User: The target is the bacterial sulfur carrier protein ThiS: MEVTVKLFASLGKYLPPGAKRNETVMEIADDVSVDQLITQLNLPRELTHLVLINGIYIEPEKREKTTFSPGDEFAVFPPIAGG

The starting minibinder is: GIADVEKELIKLAEEFVKAVKNGDSAANKLFIKLRKLFQKYVKKISLKTFRKLYKILQEVSDNEVAGDRIKALFSLNPEKYKAVIQ

Predicted starting complex, target first:
């Protein structure tokens, strides 16, 4: 299935080559979870703070079991500076 | 009631802005609380409260990460977002 992946601010460097600064469309397997996609993208877990599917916040404890639907928009924001 | 929710949203927004201005890492947990509450009640929040939240949160919209998060927050209700920008 196709999922639009948006990685904000400094996380943009984890997008595959050829992506626009903060966004790409990715082909993922049907049963890939949010947690598995974070792993596939090599995102440091300490930087995966605000995680959204279609603008809806996905709690850390739900990420292992939350999967995608075709055309979903996946967004990840790092922590706000400070601390 | 929705009035209690709207009061809590305003309080969280004010605490979030203060934390961002002070460089306080509590800003991150405060934003998650704000987003979860806003997301839950987004269809019920009045335009008046939406406008007040916008005004409060604009004080830190120049922080790159906070600004991006705030824009994503208000995009949950595009019509009210458009109304308060104009």
């Amino acid at each position: 299935m196709e999922v639009t992946v948006k990685l904000f601010a400094s996380l943009g460097k984890y997008l595959p080559p050829g992506a626009k600064r903060n966004e790409t469309v990715m082909e993922i397997a049907d049963d890939v979870s949010v947690d598995q996609l974070i792993t596939q993208l090599n995102l440091p877990r300490e930087l995966t703070h605000l995680v959204l599917i279609n603008g809806i916040y996905i709690e850390p404890e739900k990420r292992e079991k939350t999967t995608f639907s075709p055309g979903d928009e996946f967004a990840v924001f790092p922590p706000i500076a400070g601390g | 009631g929705i009035a209690d929710v709207e009061k809590e949203l305003i309080k969280l927004a004010e605490e979030f802005v203060k934390a961002v201005k002070n460089g306080d890492s509590a800003a991150n947990k405060l934003f998650i609380k704000l987003r979860k509450l806003f997301q839950k009640y987004v269809k019920k929040i009045s335009l008046k409260t939406f406008r007040k939240l916008y005004k409060i949160l604009q004080e830190v919209s120049d922080n790159e990460v906070a600004g991006d998060r705030i824009k994503a927050l208000f995009s949950l209700n595009p019509e009210k977002y458009k109304a308060v920008i104009q």

Model: All structures and binding outcomes here are computational predictions, and none has been measured.

User: The binder's Val65, in helix 4, rests against the target's Pro78 and Ile80. Is binding tighter or looser after V65K?

Model: Neither, by prediction. Lys65 keeps the contact with Ile80 but leaves Pro78. Its hydrocarbon stem can probably stand in for valine. The starting design remains the incumbent, the best so far and the basis for the next variant.

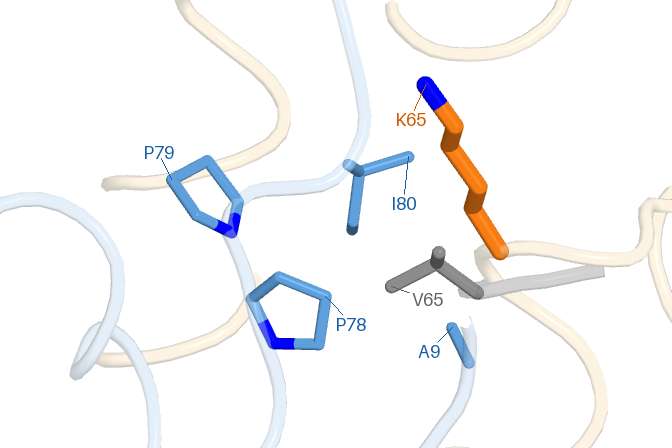
V65K near Pro78 and Ile80, with the old side chain gray, the new one orange and target residues blue. Each close-up shows one of several predicted models, with close polar atoms joined by dashes; some don't hold up in repeat predictions, and the text doesn't count them.

User: Is V65L, at that same valine, tolerated without loss of affinity?

Model: Yes, predicted affinity is about unchanged, so Val65 stays. Leucine also touches only Ile80, and the binder's Arg69 loses a hydrogen bond to the target's His49. Valine's contact with Pro78 seems dispensable.

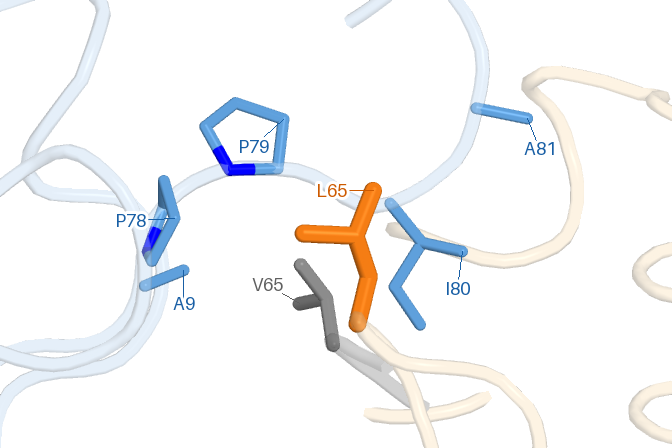
V65L beside the target's Pro78, Pro79 and Ile80.

User: Gln39, in binder helix 2, lies against the target's Ile56 and hydrogen-bonds to the Tyr57 backbone. Does Q39E strengthen or weaken the complex?

Model: It strengthens the modelled complex and joins the incumbent. Glu39 keeps both interactions, while the binder's Arg35 gains contact with Tyr57. A carboxylate may accept the backbone hydrogen bond more readily, though such similar contacts leave the cause uncertain.

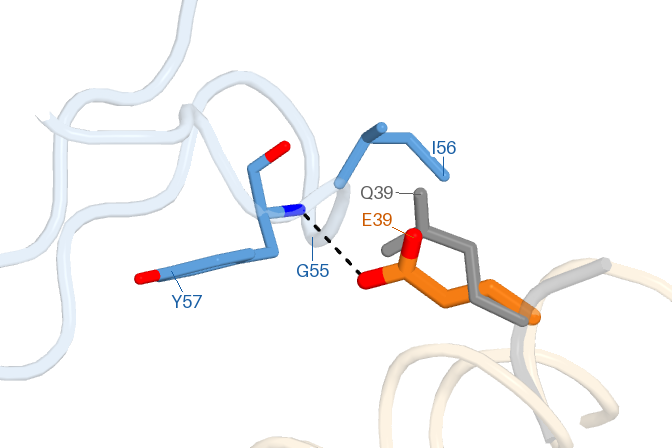
Q39E beside the target's Ile56 and Tyr57.

User: Asn28, in binder helix 2, sits against the target's His49, Pro79 and Ile80 and hydrogen-bonds to the Ile80 backbone. Would the binder bind better or worse after N28Y?

Model: Far worse, the prediction says, and Asn28 stays. The variant has no reliable placement on the target, so its contacts cannot be read. A bulky ring plausibly cannot fit where the small amide lies against the target's loop.

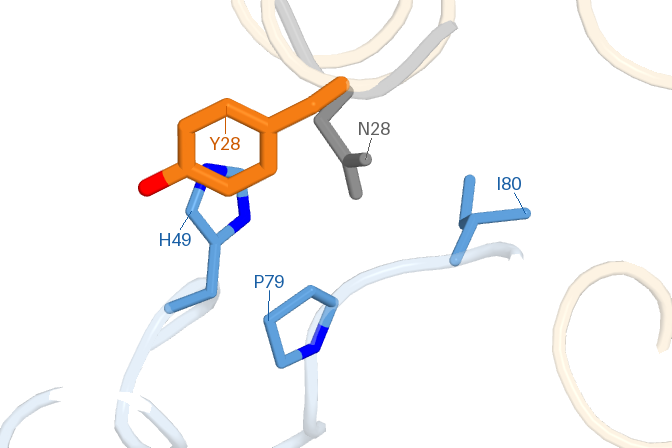
N28Y overlaid on the incumbent's pose, near the target's His49, Pro79 and Ile80.

User: Lys36, in binder helix 2, touches the target's Tyr57 and forms a salt bridge with Glu59, while Glu39 meets Ile56 and the Tyr57 backbone. Tighter or looser after K36D/E39I?

Model: Much looser in the prediction, with no trustworthy binding arrangement, so neither is kept. Aspartate would put a negative charge near Glu59, and isoleucine's side chain cannot hydrogen-bond. Either mutation, or both, could be responsible.

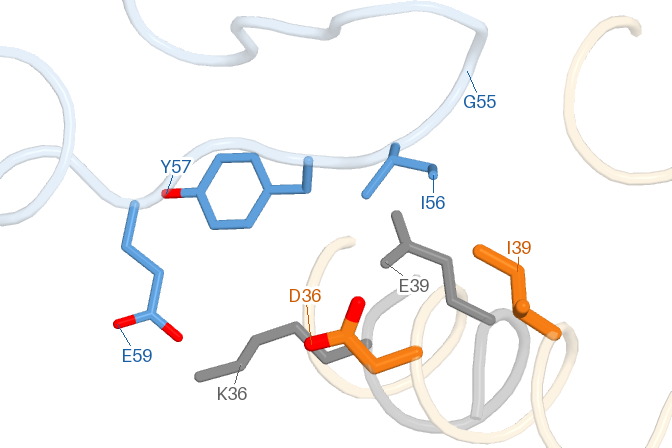
K36D/E39I with the target's Ile56, Tyr57 and Glu59.

User: In binder helix 4, Asp68 touches the target's Phe8 and Phe77. Arg69 contacts Leu50, Phe77 and Ile80 and hydrogen-bonds to His49 and the Pro78 backbone. Is D68Q/R69K tolerated without loss of affinity?

Model: Yes, and predicted affinity even improves greatly, so both enter the incumbent. Gln68 keeps the phenylalanine contacts and reaches the target's Ala9, hydrogen-bonding to its backbone. Lys69 retains arginine's interactions except the one with Ile80. A neutral amide may suit the aromatic patch, or the slimmer lysine may fit more easily, but this variant cannot separate the two.

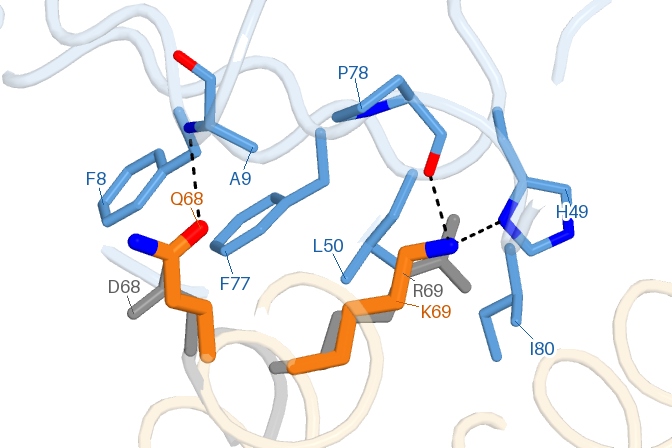
D68Q/R69K among the target's Phe8, Ala9, His49, Leu50, Phe77 and Pro78.

User: The binder's Glu39 still meets the target's Ile56 and Tyr57 backbone. Does E39D strengthen or weaken the complex?

Model: It is predicted to do neither, and Glu39 stays. The shorter aspartate only grazes Tyr57, giving up the hydrogen bond and the Ile56 contact. The binder's Gln68 also loses its bond to Ala9. The contacts do not explain why this costs so little.

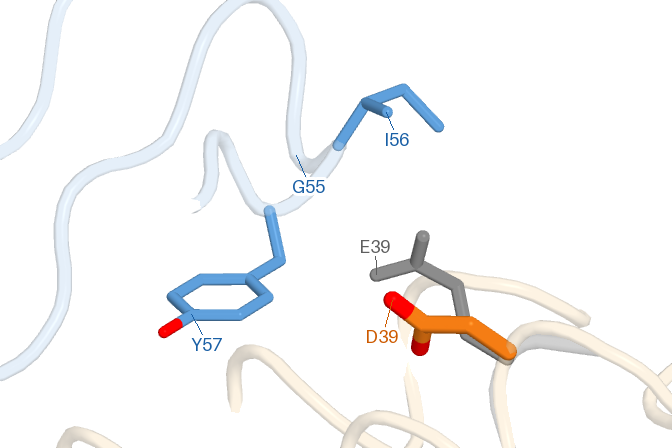
E39D near the target's Gly55, Ile56 and Tyr57.

User: The binder's Lys69 lies along the target's Leu50 and Phe77, bonding to His49 and the Pro78 backbone. Would binding be better or worse after K69N?

Model: Far worse, according to the model, so Lys69 is retained. Asn69 touches Phe77 and Ile80 but loses Leu50 and both hydrogen bonds. It is probably too short to cross the hydrophobic surface and reach those polar partners, and it lacks the positive charge.

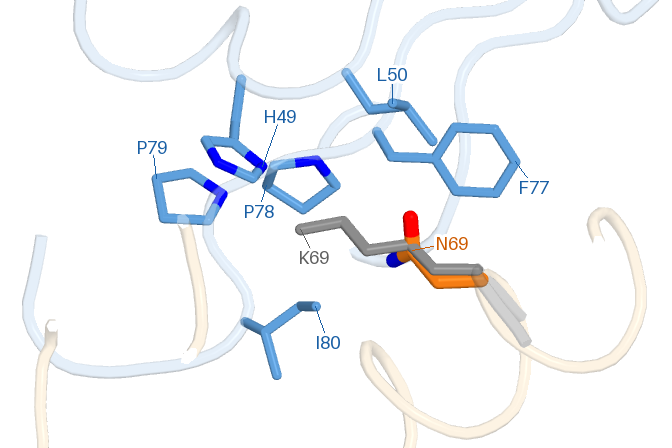
K69N with the target's His49, Leu50, Phe77, Pro78 and Ile80.

User: Ala72, in binder helix 4, touches the target's Phe77. Tighter or looser after A72M?

Model: Looser, as computed, and Ala72 stays. Methionine keeps Phe77 and also reaches the target's Leu52. Its bulk may crowd a spot where the helix lies close to the target, so an added hydrophobic contact need not help.

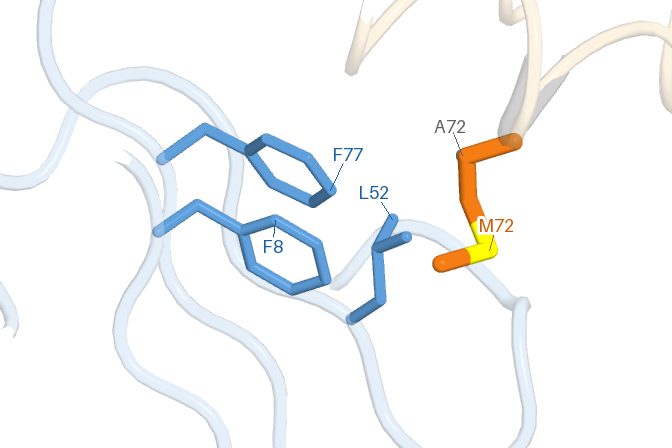
A72M near the target's Phe8, Leu52 and Phe77.

User: The binder's Gln68 contacts the target's Phe8, Ala9 and Phe77, with a hydrogen bond to the Ala9 backbone. Is Q68E tolerated?

Model: Yes, with expected affinity about the same, so the incumbent keeps Gln68. Glu68 stays against both phenylalanines but loses Ala9. Neither that hydrogen bond nor a neutral side chain looks essential. The earlier gain from D68Q/R69K may owe more to side-chain length here, or to Lys69.

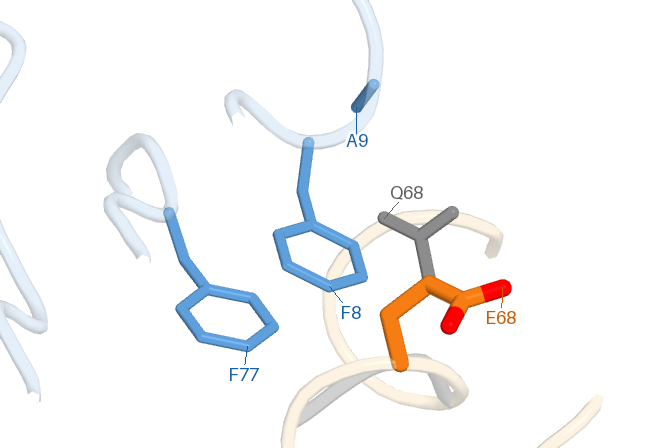
Q68E beside the target's Phe8, Ala9 and Phe77.

User: Does E39V, replacing the binder glutamate that meets the target's Ile56 and Tyr57 backbone, strengthen or weaken the complex?

Model: It weakens the predicted complex and is dropped. Val39 makes no lasting contact with the target, and the binder's Phe31 loses touch with Leu50. Since aspartate is tolerated without the hydrogen bond, the cause may lie in valine's nonpolar, beta-branched side chain, a shape that helices tend to disfavor.

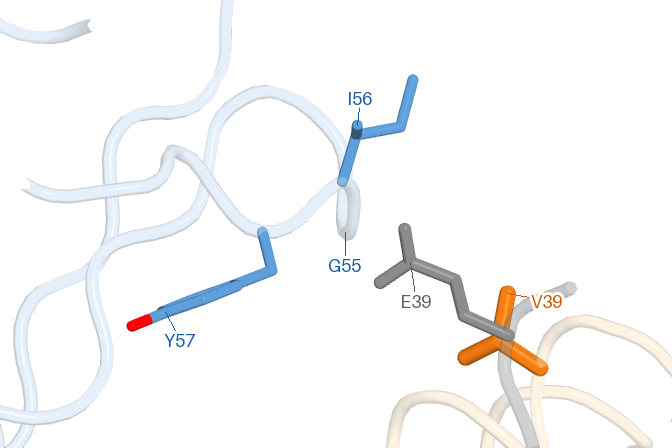
E39V near the target's Ile56 and Tyr57.

User: Arg35, in binder helix 2, contacts the target's Leu50 and Leu52 and hydrogen-bonds to the Gly55 backbone. Better or worse binding after R35Y?

Model: Far better by prediction, and Tyr35 joins the incumbent. It preserves those interactions and adds the target's Tyr57. Nearby, the binder's Ile32 gains contact with Leu50 and Leu76 with Gly55. The ring likely covers this hydrophobic strand surface better than a flexible, charged arginine, while the hydroxyl can still bond to the backbone.

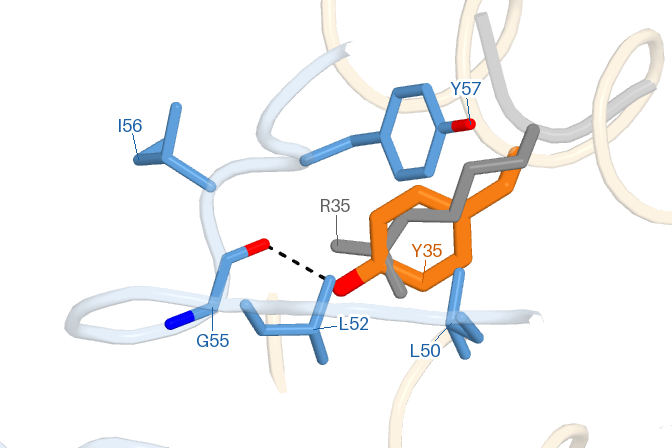
R35Y with the target's Leu50, Leu52, Gly55 and Tyr57.

User: The binder's Asn28 sits against the target's His49, Pro79 and Ile80, hydrogen-bonding with His49 and Ile80, while Val65 touches Pro78 and Ile80. Tighter or looser after N28R/V65Y?

Model: Much looser is the prediction, and no dependable pose emerges. Neither mutation is carried forward. Given the result for N28Y, crowding by Arg28 is a reasonable suspect, but Tyr65 is untested alone and could contribute.

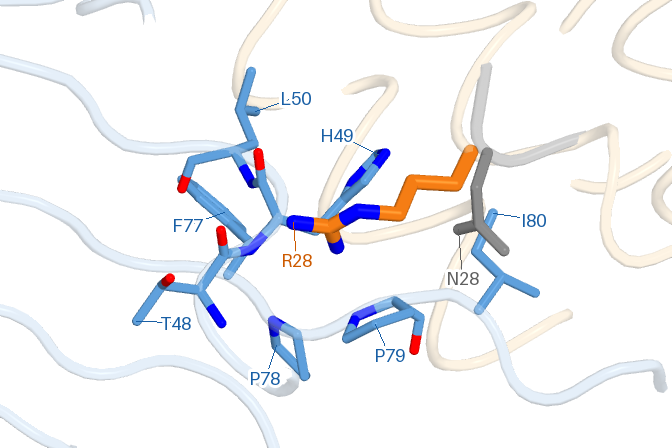
N28R overlaid on the incumbent's pose, near the target's His49, Pro79 and Ile80.

User: Ile32, in binder helix 2, touches the target's His49, Leu50 and Tyr57. Is I32L tolerated without loss of affinity?

Model: Yes, modelled affinity holds about level, and Ile32 stays. Leucine keeps His49 and Tyr57 while losing Leu50. A similarly sized hydrophobic side chain seems sufficient, whatever its branching.

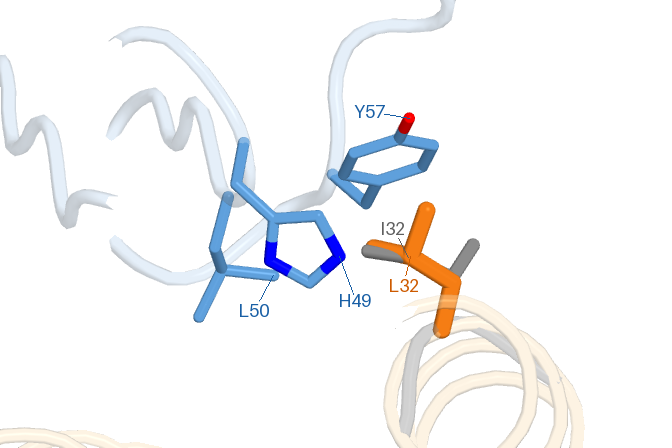
I32L beside the target's His49, Leu50 and Tyr57.

User: Does N28H, at the binder asparagine lying against the target's His49, Pro79 and Ile80, strengthen or weaken the complex?

Model: It weakens it in the model, so Asn28 remains. Histidine keeps the hydrogen bonds to His49 and Ile80 and still touches Pro79, but no longer nestles against Ile80. Together with the larger loss for tyrosine, this suggests a snug site that prefers a compact polar residue.

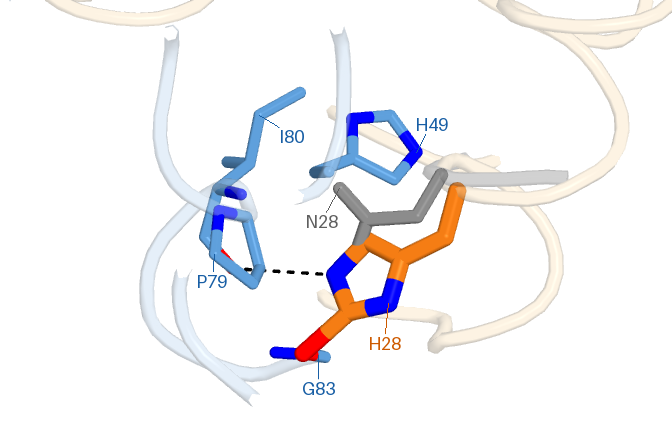
N28H near the target's His49, Pro79 and Ile80.

User: The binder's Tyr35 covers the target's Leu50, Leu52 and Tyr57 and bonds to the Gly55 backbone. Would binding be better or worse after Y35D?

Model: Worse, going by the prediction, so Tyr35 is kept. Aspartate only brushes Leu50 and Tyr57, and loses Leu52 and the hydrogen bond. A short, charged side chain presumably leaves this hydrophobic patch poorly covered.

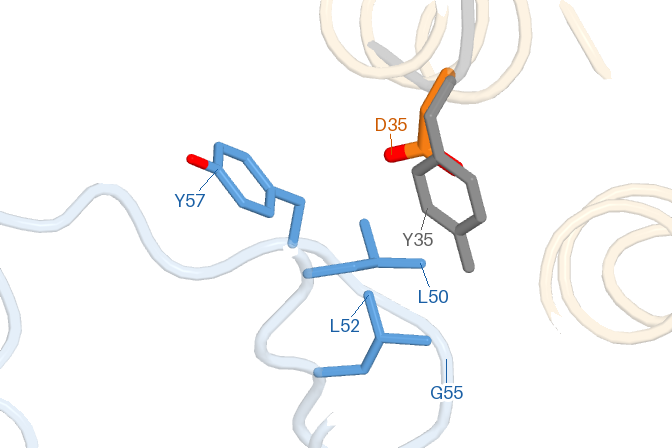
Y35D with the target's Leu50, Leu52, Gly55 and Tyr57.

User: E39Q restores the binder's original glutamine where Glu39 meets the target's Ile56 and Tyr57 backbone. Tighter or looser?

Model: Neither, really, in the prediction, and Glu39 stays. Glutamine makes the same contact and hydrogen bond. Glutamate's earlier advantage does not reappear, so it may depend on the surrounding residues, such as the arginine formerly at binder position 35.

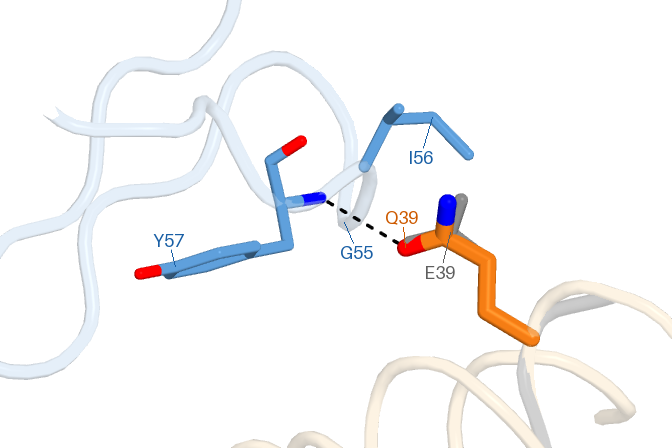
E39Q beside the target's Ile56 and Tyr57.

User: In binder helix 4, Ala66 skims the target's Ile80, while Lys69 contacts Leu50 and Phe77 and bonds to His49 and the Pro78 backbone. Is A66V/K69Q tolerated?

Model: No, predicted affinity is lost, and the incumbent stands. Val66 makes fuller contact with Ile80. Gln69 keeps Leu50, Phe77 and the Pro78 bond but loses the bond to His49. A shorter, uncharged residue at 69 could explain the drop, in line with K69N, though Val66 may share responsibility.

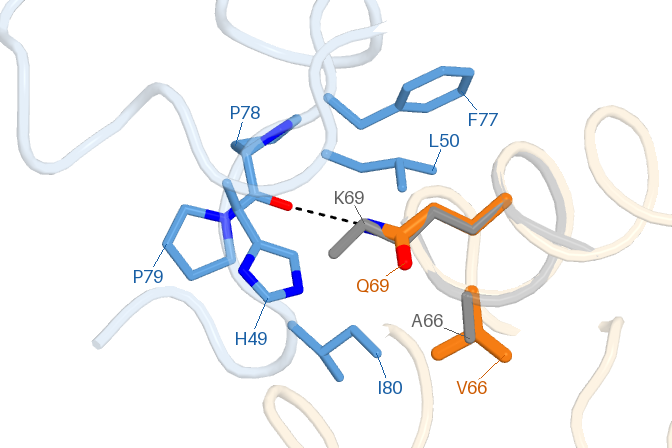
A66V/K69Q among the target's His49, Leu50, Phe77, Pro78 and Ile80.

User: Which design is best overall?

Model: The one carrying R35Y/Q39E/D68Q/R69K. It has a confidently modelled interface and is predicted to bind far better than the starting design.

Its sequence is: GIADVEKELIKLAEEFVKAVKNGDSAANKLFIKLYKLFEKYVKKISLKTFRKLYKILQEVSDNEVAGQKIKALFSLNPEKYKAVIQ

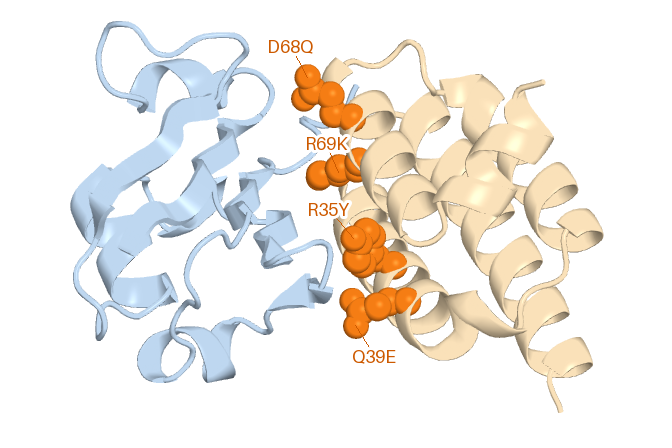
The whole final complex, with the target pale blue, the binder pale orange and side chains that differ from the start as orange spheres.

User: What does this target want from a binder?

Model: The predictions favor binder helices 2 and 4 covering the target's hydrophobic strand residues, with hydrogen bonds to the exposed backbone around them. Binder positions 28, 35 and 69 matter most clearly. Position 28 favors compact asparagine against the target's Pro79 and Ile80. Position 35 favors tyrosine, which spans Leu50, Leu52 and Tyr57 and bonds to Gly55. Position 69 favors a long, positive side chain reaching His49 and the Pro78 backbone, with lysine in the best design.

Elsewhere the binder has more freedom. Position 32 takes isoleucine or leucine, 39 takes glutamate, glutamine or aspartate, 65 takes valine, leucine or lysine, and 68 takes glutamine or glutamate. Keeping Lys36 opposite the target's Glu59 looks sensible, though it is never changed alone.

The predictions argue against bulky residues at 28, methionine in place of the small Ala72, valine at 39, and short side chains such as aspartate at 35 or asparagine at 69.